# Nanobody design against a DUF4160 domain-containing protein from Bacteroidota

Target sequence: MPTLFIIFGLRFYFYADEHLPIHIHIENGDGRAKINIDPIKTVYNKGIKPQDIKKAIRIIETYQDEIIEKWNEFHGE

Starting nanobody (VHH): EVQLVESGGGLVKPGGSLRLSCAASGFTDSILIEFWFRQAPGKEREFVSAILRNGITFYADSVKGRFTISRDNAKNSLYLQMNSLRAEDTAVYYCVTYVNSRRGFENYWGQGTLVTVSS

The site on the target combines an N-terminal strand and loop, carrying Leu4, Phe5, Ile6, Ile7 and Phe8, with a helical surface running from Lys55 to Glu73. The strand side is hydrophobic, while the helical side mixes Ile59, Thr62 and Tyr63 with charged residues such as Glu66, Glu69 and Lys70. The starting nanobody engages it through all three CDRs and framework residue Phe47.

Numbering is sequential along each chain and follows no antibody scheme. All structures and effects on binding are a prediction model's presumably reasonable estimates, not measurements. Each mutant is made from and compared with the template, meaning the best design so far.

## 1. S101V

Predicted binding is essentially unchanged by S101V in CDR3, and the starting design remains the template. Serine and valine both hydrogen-bond to target Lys70 through their backbone, which probably explains why the side chain matters little.

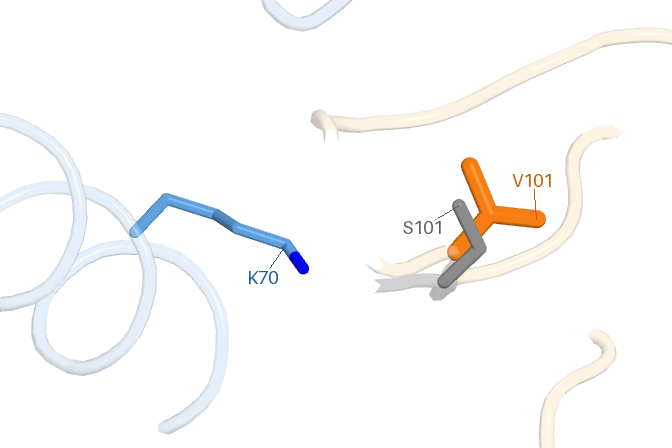
S101V beside target Lys70, with the old side chain in gray, the new one in orange and the target in blue. Dashes in these pictures mark polar contacts in a single prediction; only those that persist from model to model count as bonds in the text.

## 2. F105R

F105R in CDR3 is predicted to impair binding severely and is dropped. Binder Phe105 lies against target Leu4, Phe5, Glu66 and Lys70, bridging strand and helix. The mutant cannot be placed reliably on the target, so its contacts are unknown, but a charged, flexible arginine is plausibly a poor substitute for a ring packed among hydrocarbon groups.

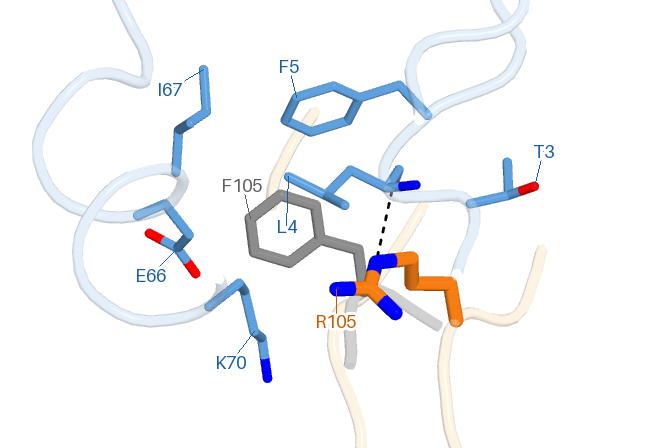
F105R with target Thr3, Leu4, Phe5, Glu66, Ile67 and Lys70.

## 3. S30R/E34R/R53T

The predicted effect of S30R/E34R/R53T, spanning CDR1 and CDR2, is negative, so the template stays. Binder Arg53 contacts target Thr62 and Tyr63 and forms a salt bridge with Glu66, whereas Thr53 keeps only a backbone hydrogen bond to Tyr63. In the binder's CDR1, Arg30 picks up a salt bridge to target Glu66, position 34 still has no steady partner, and Leu32 leaves target Phe5. The loss cannot be assigned to one mutation.

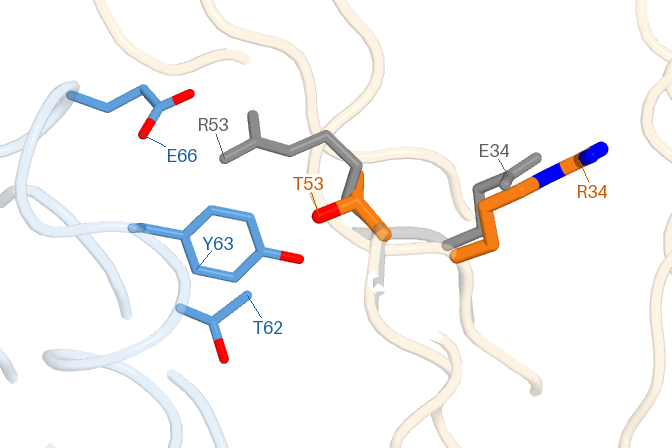
R53T and E34R with target Thr62, Tyr63 and Glu66.

## 4. N100D/S101G

N100D/S101G in CDR3 leaves predicted binding about level and is not adopted. Binder Asn100 hydrogen-bonds to target Glu69 and Lys70. Aspartate forms a salt bridge with that lysine but sits near target Glu66 and Glu69, so attraction and repulsion may cancel. Binder Gly101 preserves the backbone bond to the lysine.

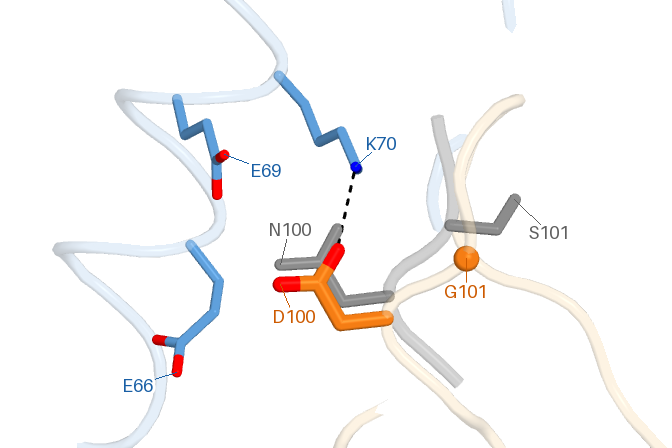
N100D and S101G with target Glu66, Glu69 and Lys70.

## 5. I33V/F105V

With I33V/F105V, predicted binding is far weaker, and the template is retained. Binder Ile33 in CDR1 normally meets target Phe5, Ile7 and Tyr63, and binder Phe105 also leans on Phe5. The mutant yields no trustworthy arrangement of the complex. Both replacements are hydrophobic but smaller, suggesting that the site needs enough bulk as well as nonpolar character.

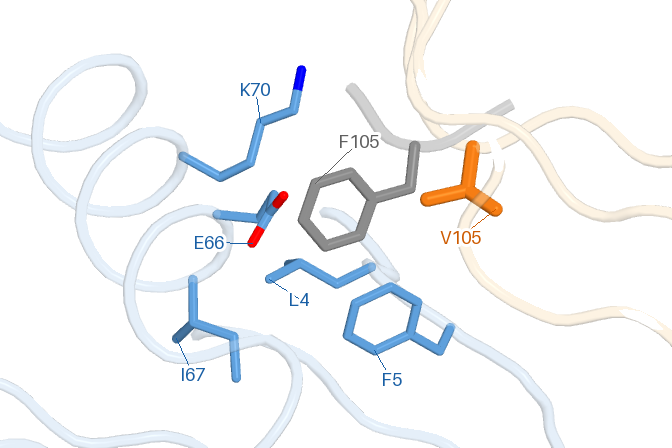
F105V with target Leu4, Phe5, Glu66, Ile67 and Lys70.

## 6. F35M/R102P/G104Y

F35M/R102P/G104Y is expected to enhance affinity and becomes the template. In CDR1, Met35 rests on target Ile7 as phenylalanine does, while CDR3 positions 102 and 104 only graze the helix before and after. Binder Phe47 gains contact with target Ile7, and binder Phe105 with target Ile67. A pliable methionine or a stiffer CDR3 might let these neighbours settle, but the contributions are not separated.

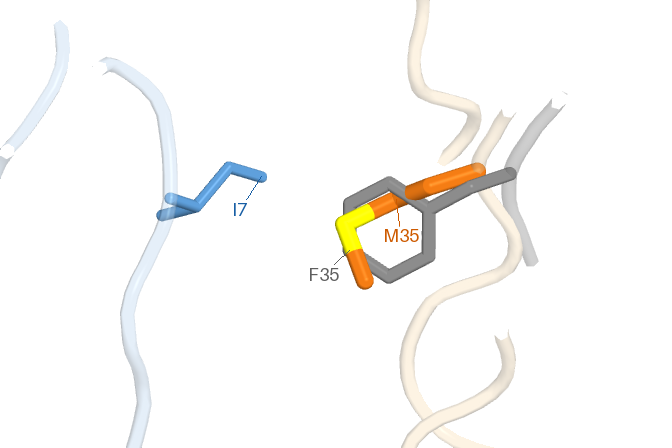
F35M beside target Ile7.

## 7. I33V

I33V alone reduces predicted binding and is set aside. The shorter side chain retains target Ile7 and Tyr63 but loses Phe5. Elsewhere, binder Phe58 reaches target Ile59, and binder Lys64 approaches the like-charged target Lys55. Removing one methyl group may therefore alter how the whole nanobody sits.

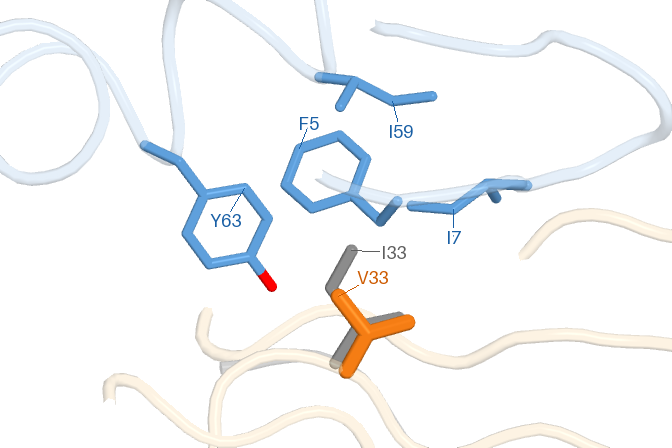
I33V with target Phe5, Ile7, Ile59 and Tyr63.

## 8. F58M

Predicted binding is weaker with F58M in CDR2, so phenylalanine stays. Its ring lies against target Phe8 and Lys55. Methionine keeps the former and trades the latter for target Arg58 and Ile59, while binder Leu52 loses its own contact with Ile59. A flat ring may fit this edge better than a flexible chain that competes with a neighbour.

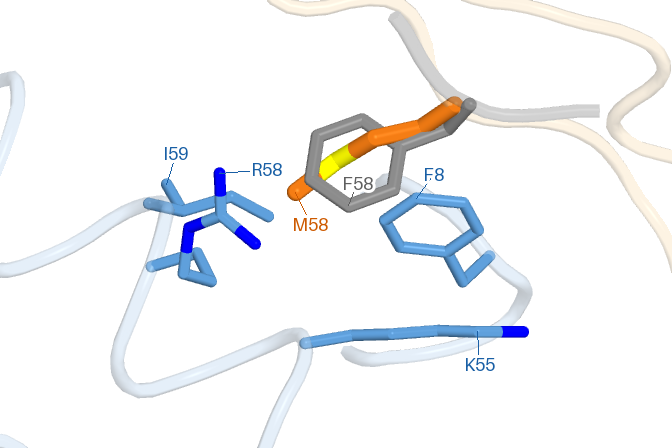
F58M with target Phe8, Lys55, Arg58 and Ile59.

## 9. F58Y/S101E/F105K

F58Y/S101E/F105K has a strongly negative predicted effect and is discarded. Binder Tyr58 and Glu101 reproduce their predecessors' contacts. Lys105, however, holds nothing steadily, giving up target Leu4, Phe5, Glu66, Ile67 and Lys70. Given F105R, the missing ring is the likeliest cause, although this mutant does not isolate it.

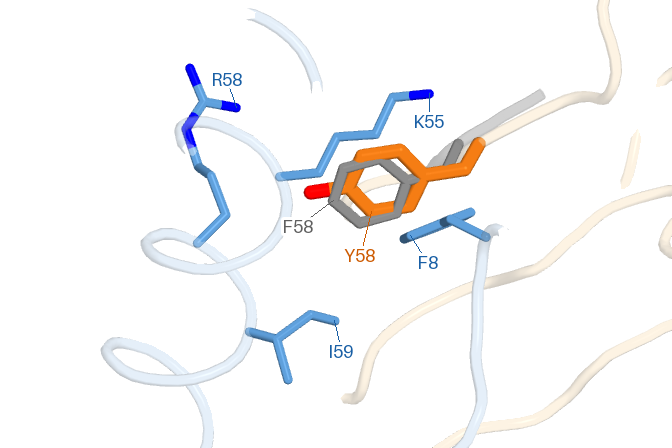
F58Y with target Phe8, Lys55, Arg58 and Ile59.

## 10. R53T

On its own, R53T in CDR2 is predicted to improve binding, and it is carried forward. Threonine gives up arginine's bonds to target Thr62 and Glu66, but keeps the contacts with target Tyr63 and adds a hydrogen bond to it. Binder Phe58 also gains target Arg58 and Ile59. These gains may outweigh the salt bridge, since exposed ion pairs often contribute little. The extra hydrogen bond is absent in mutant 3, where the same mutation has different company.

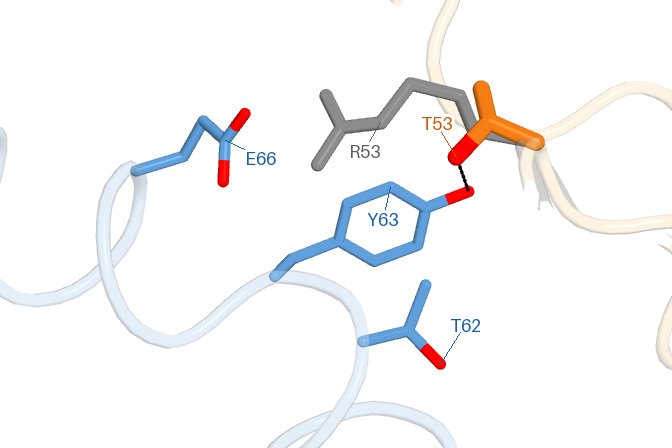
R53T with target Thr62, Tyr63 and Glu66.

## 11. L52F/S101Q

L52F/S101Q is expected to reduce affinity and is not kept. In CDR2, Phe52 adds target Phe8 and Arg58 to leucine's partners, Ile59, Thr62 and Tyr63. Yet binder Thr53 and Asn54 lose their side-chain hydrogen bonds to the helix. As binder Gln101 retains the backbone bond to target Lys70, crowding of CDR2 by the larger ring is the more plausible explanation.

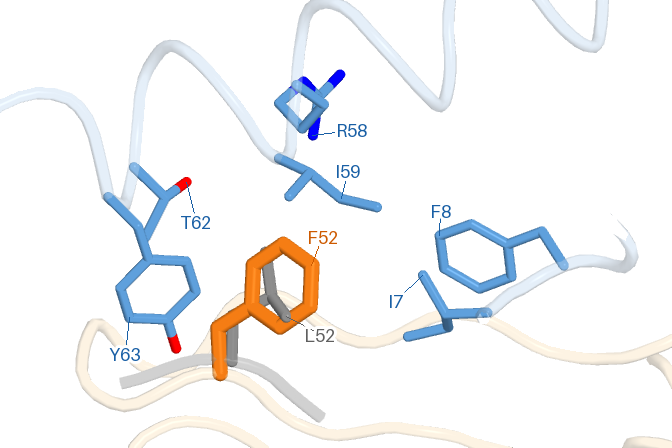
L52F with target Ile7, Phe8, Arg58, Ile59, Thr62 and Tyr63.

## 12. Y104N

The predicted effect of Y104N in CDR3 is neutral, and the template keeps tyrosine. That residue only brushes target Lys70, and asparagine makes similarly faint contact with target Thr3, Leu4 and Lys70. Neither appears to contribute much directly.

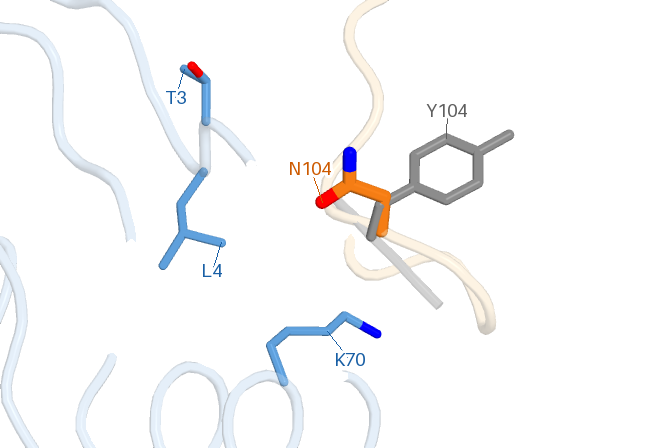
Y104N with target Thr3, Leu4 and Lys70.

## 13. I33V

In the Thr53 template, I33V is predicted to impair binding, so isoleucine remains. Valine keeps target Phe5 and Tyr63 and adds Ile7, so its own contacts do not explain the result. Binder Thr53 loses a hydrogen bond to target Tyr63, and binder Lys64 again nears target Lys55. As in mutant 7, an unfavorable shift in seating is possible.

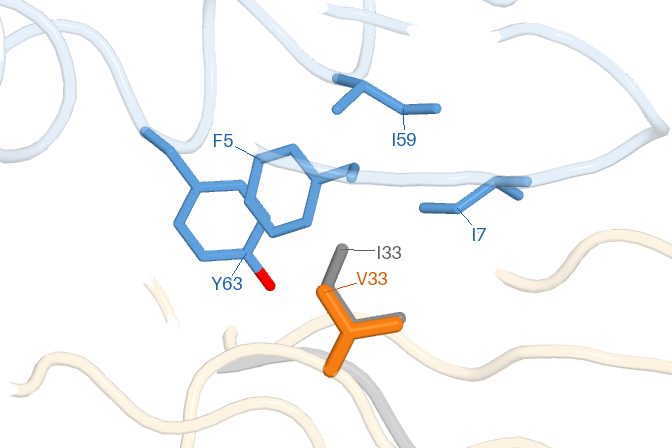
I33V among target Phe5, Ile7, Ile59 and Tyr63.

## 14. Y98M

Predicted binding is stronger with Y98M in CDR3, which joins the template. Methionine stays against target Phe5 but gives up tyrosine's hydrogen bond to the backbone of target Ile6. Binder Phe105 gains a backbone-to-backbone hydrogen bond with target Leu4, and binder Asn100 settles against target Glu66, although binder Ile33 leaves Phe5. The slimmer side chain may let CDR3 fit more closely along the strand.

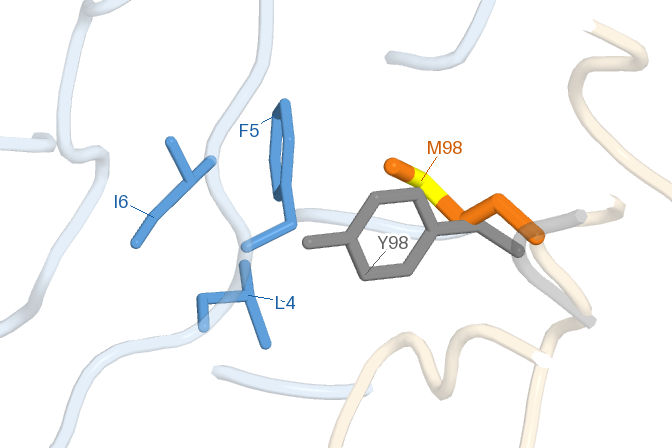
Y98M with target Leu4, Phe5 and Ile6.

## 15. T53R/Y104V

T53R/Y104V has a positive predicted effect, and both mutations are kept. The restored binder Arg53 regains its bond to the backbone of target Thr62 and its salt bridge with Glu66, at the cost of threonine's extra bond to Tyr63. Binder Tyr104 rests on target Leu4 in this template, whereas valine only skims the area. Since the reverse change at 53 helps in mutant 10, either the preference depends on context or Val104 supplies the gain.

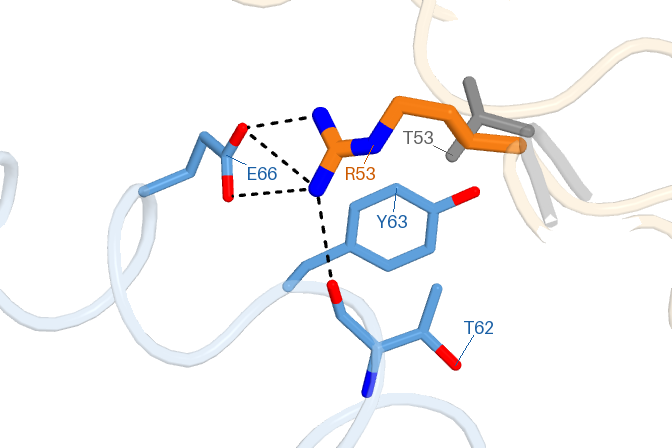
T53R with target Thr62, Tyr63 and Glu66.

## 16. N54H/V104W

Predicted binding is reduced by N54H/V104W, leaving the template as it is. Binder Asn54 in CDR2 touches and hydrogen-bonds to target Thr62, while histidine finds no lasting partner. Binder Trp104 and Phe105 gain packing against target Leu4, but binder Asn100 slips off target Glu66. The lost polar contact may be the larger factor, though tryptophan's bulk could also cost something.

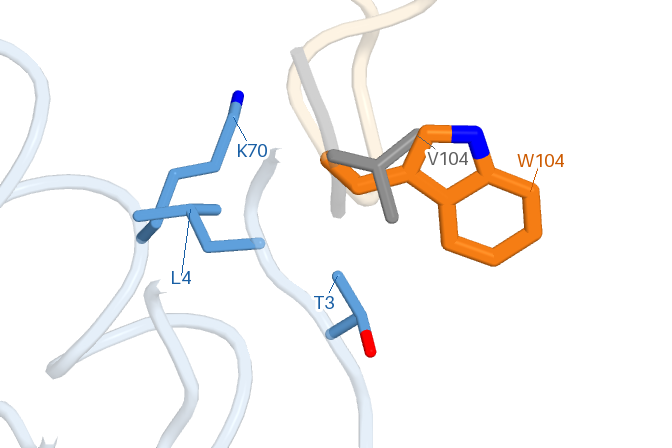
V104W with target Thr3, Leu4 and Lys70.

## 17. M98Y/V104E/F105S

M98Y/V104E/F105S in CDR3 is expected to reduce affinity sharply and is rejected. All three new residues hydrogen-bond to the target backbone: Tyr98 at Ile6, Glu104 at Thr3, and Ser105 at Thr3 and Leu4. However, the ring's packing against target Phe5, Glu66, Ile67 and Lys70 disappears, and binder Asn100 loses target Glu66 and Glu69. Added hydrogen bonds apparently cannot replace the aromatic bridge between strand and helix.

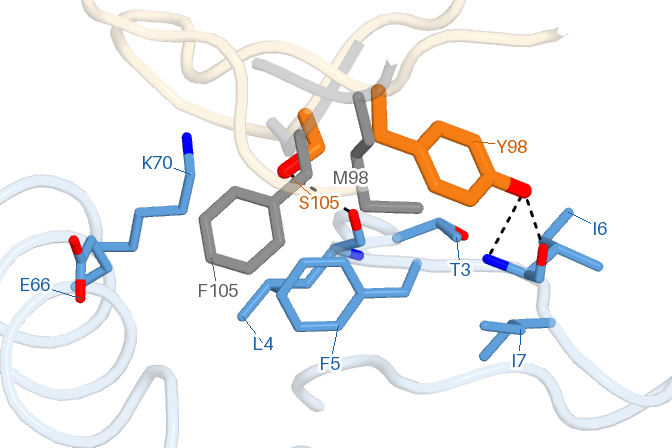
F105S and M98Y with target Thr3 to Ile7, Glu66 and Lys70.

## 18. L32Y

L32Y in CDR1 makes predicted binding much weaker, and leucine is retained. Both residues lie against target Tyr63 and Glu66 and bond to Tyr63 through their backbone, so the local contacts do not explain the drop. Further away, binder Asn100 loses target Glu66, and binder Phe105 trades packing on target Ile67 for Leu4. The larger side chain may nudge CDR3 away from the helix.

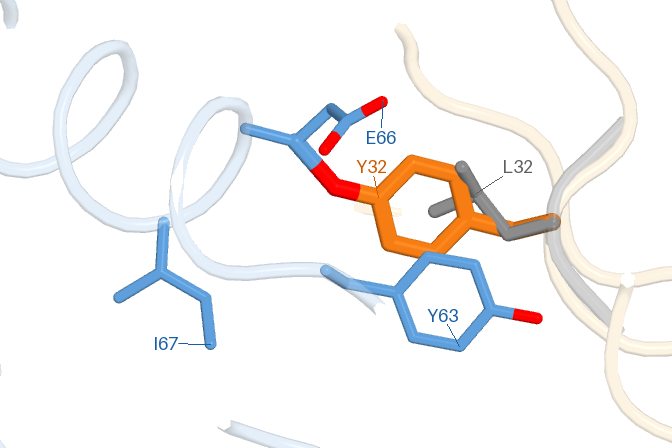
L32Y with target Tyr63, Glu66 and Ile67.

## The final design and what the target favors

The best design is mutant 15, whose predicted binding is far stronger than the starting nanobody's and whose interface is modelled with confidence. It carries F35M/Y98M/R102P/G104V, with position 53 back at arginine.

Final sequence: EVQLVESGGGLVKPGGSLRLSCAASGFTDSILIEMWFRQAPGKEREFVSAILRNGITFYADSVKGRFTISRDNAKNSLYLQMNSLRAEDTAVYYCVTMVNSPRVFENYWGQGTLVTVSS

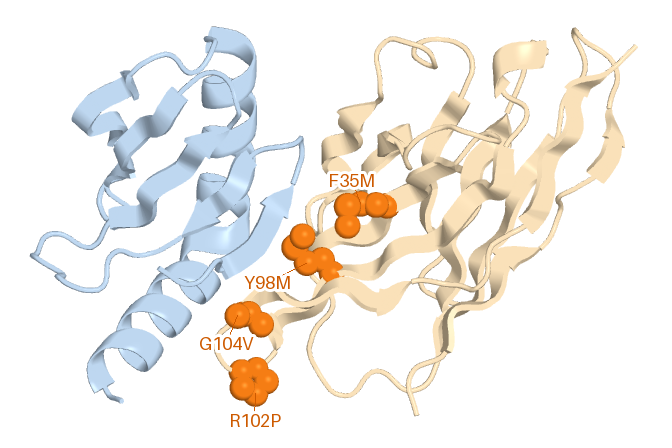
The final complex, with the target in pale blue, the binder in pale orange and side chains that differ from the start as orange spheres.

Above all, the predictions favor phenylalanine at binder position 105, between target Phe5 and the helix around Glu66, Ile67 and Lys70. Every mutant with a charged or small residue there fares far worse, though only arginine is tested alone. The binder's other hydrophobic positions seem to need closely matched sizes: Leu32, Ile33 and Leu52 around target Tyr63, Phe58 against target Phe8, and methionine in preference to tyrosine at 98, against target Phe5. Binder Met35 and Pro102 are supported only as part of a combination.

Along the helix, the favored designs keep polar contacts from binder Asn54 to target Thr62 and from binder Asn100 to target Glu69 and Lys70. Binder position 53 can use arginine or threonine, depending on the background. Position 101 acts through its backbone and tolerates change, while 104 is peripheral and is adequately filled by a modest side chain.

The predictions argue against removing the binder's ring at 105 or 58, shortening Ile33, or placing tyrosine at 32, and more tentatively against phenylalanine at 52 and histidine at 54. On this target, an added contact is not expected to strengthen binding if it comes at the expense of the surrounding fit.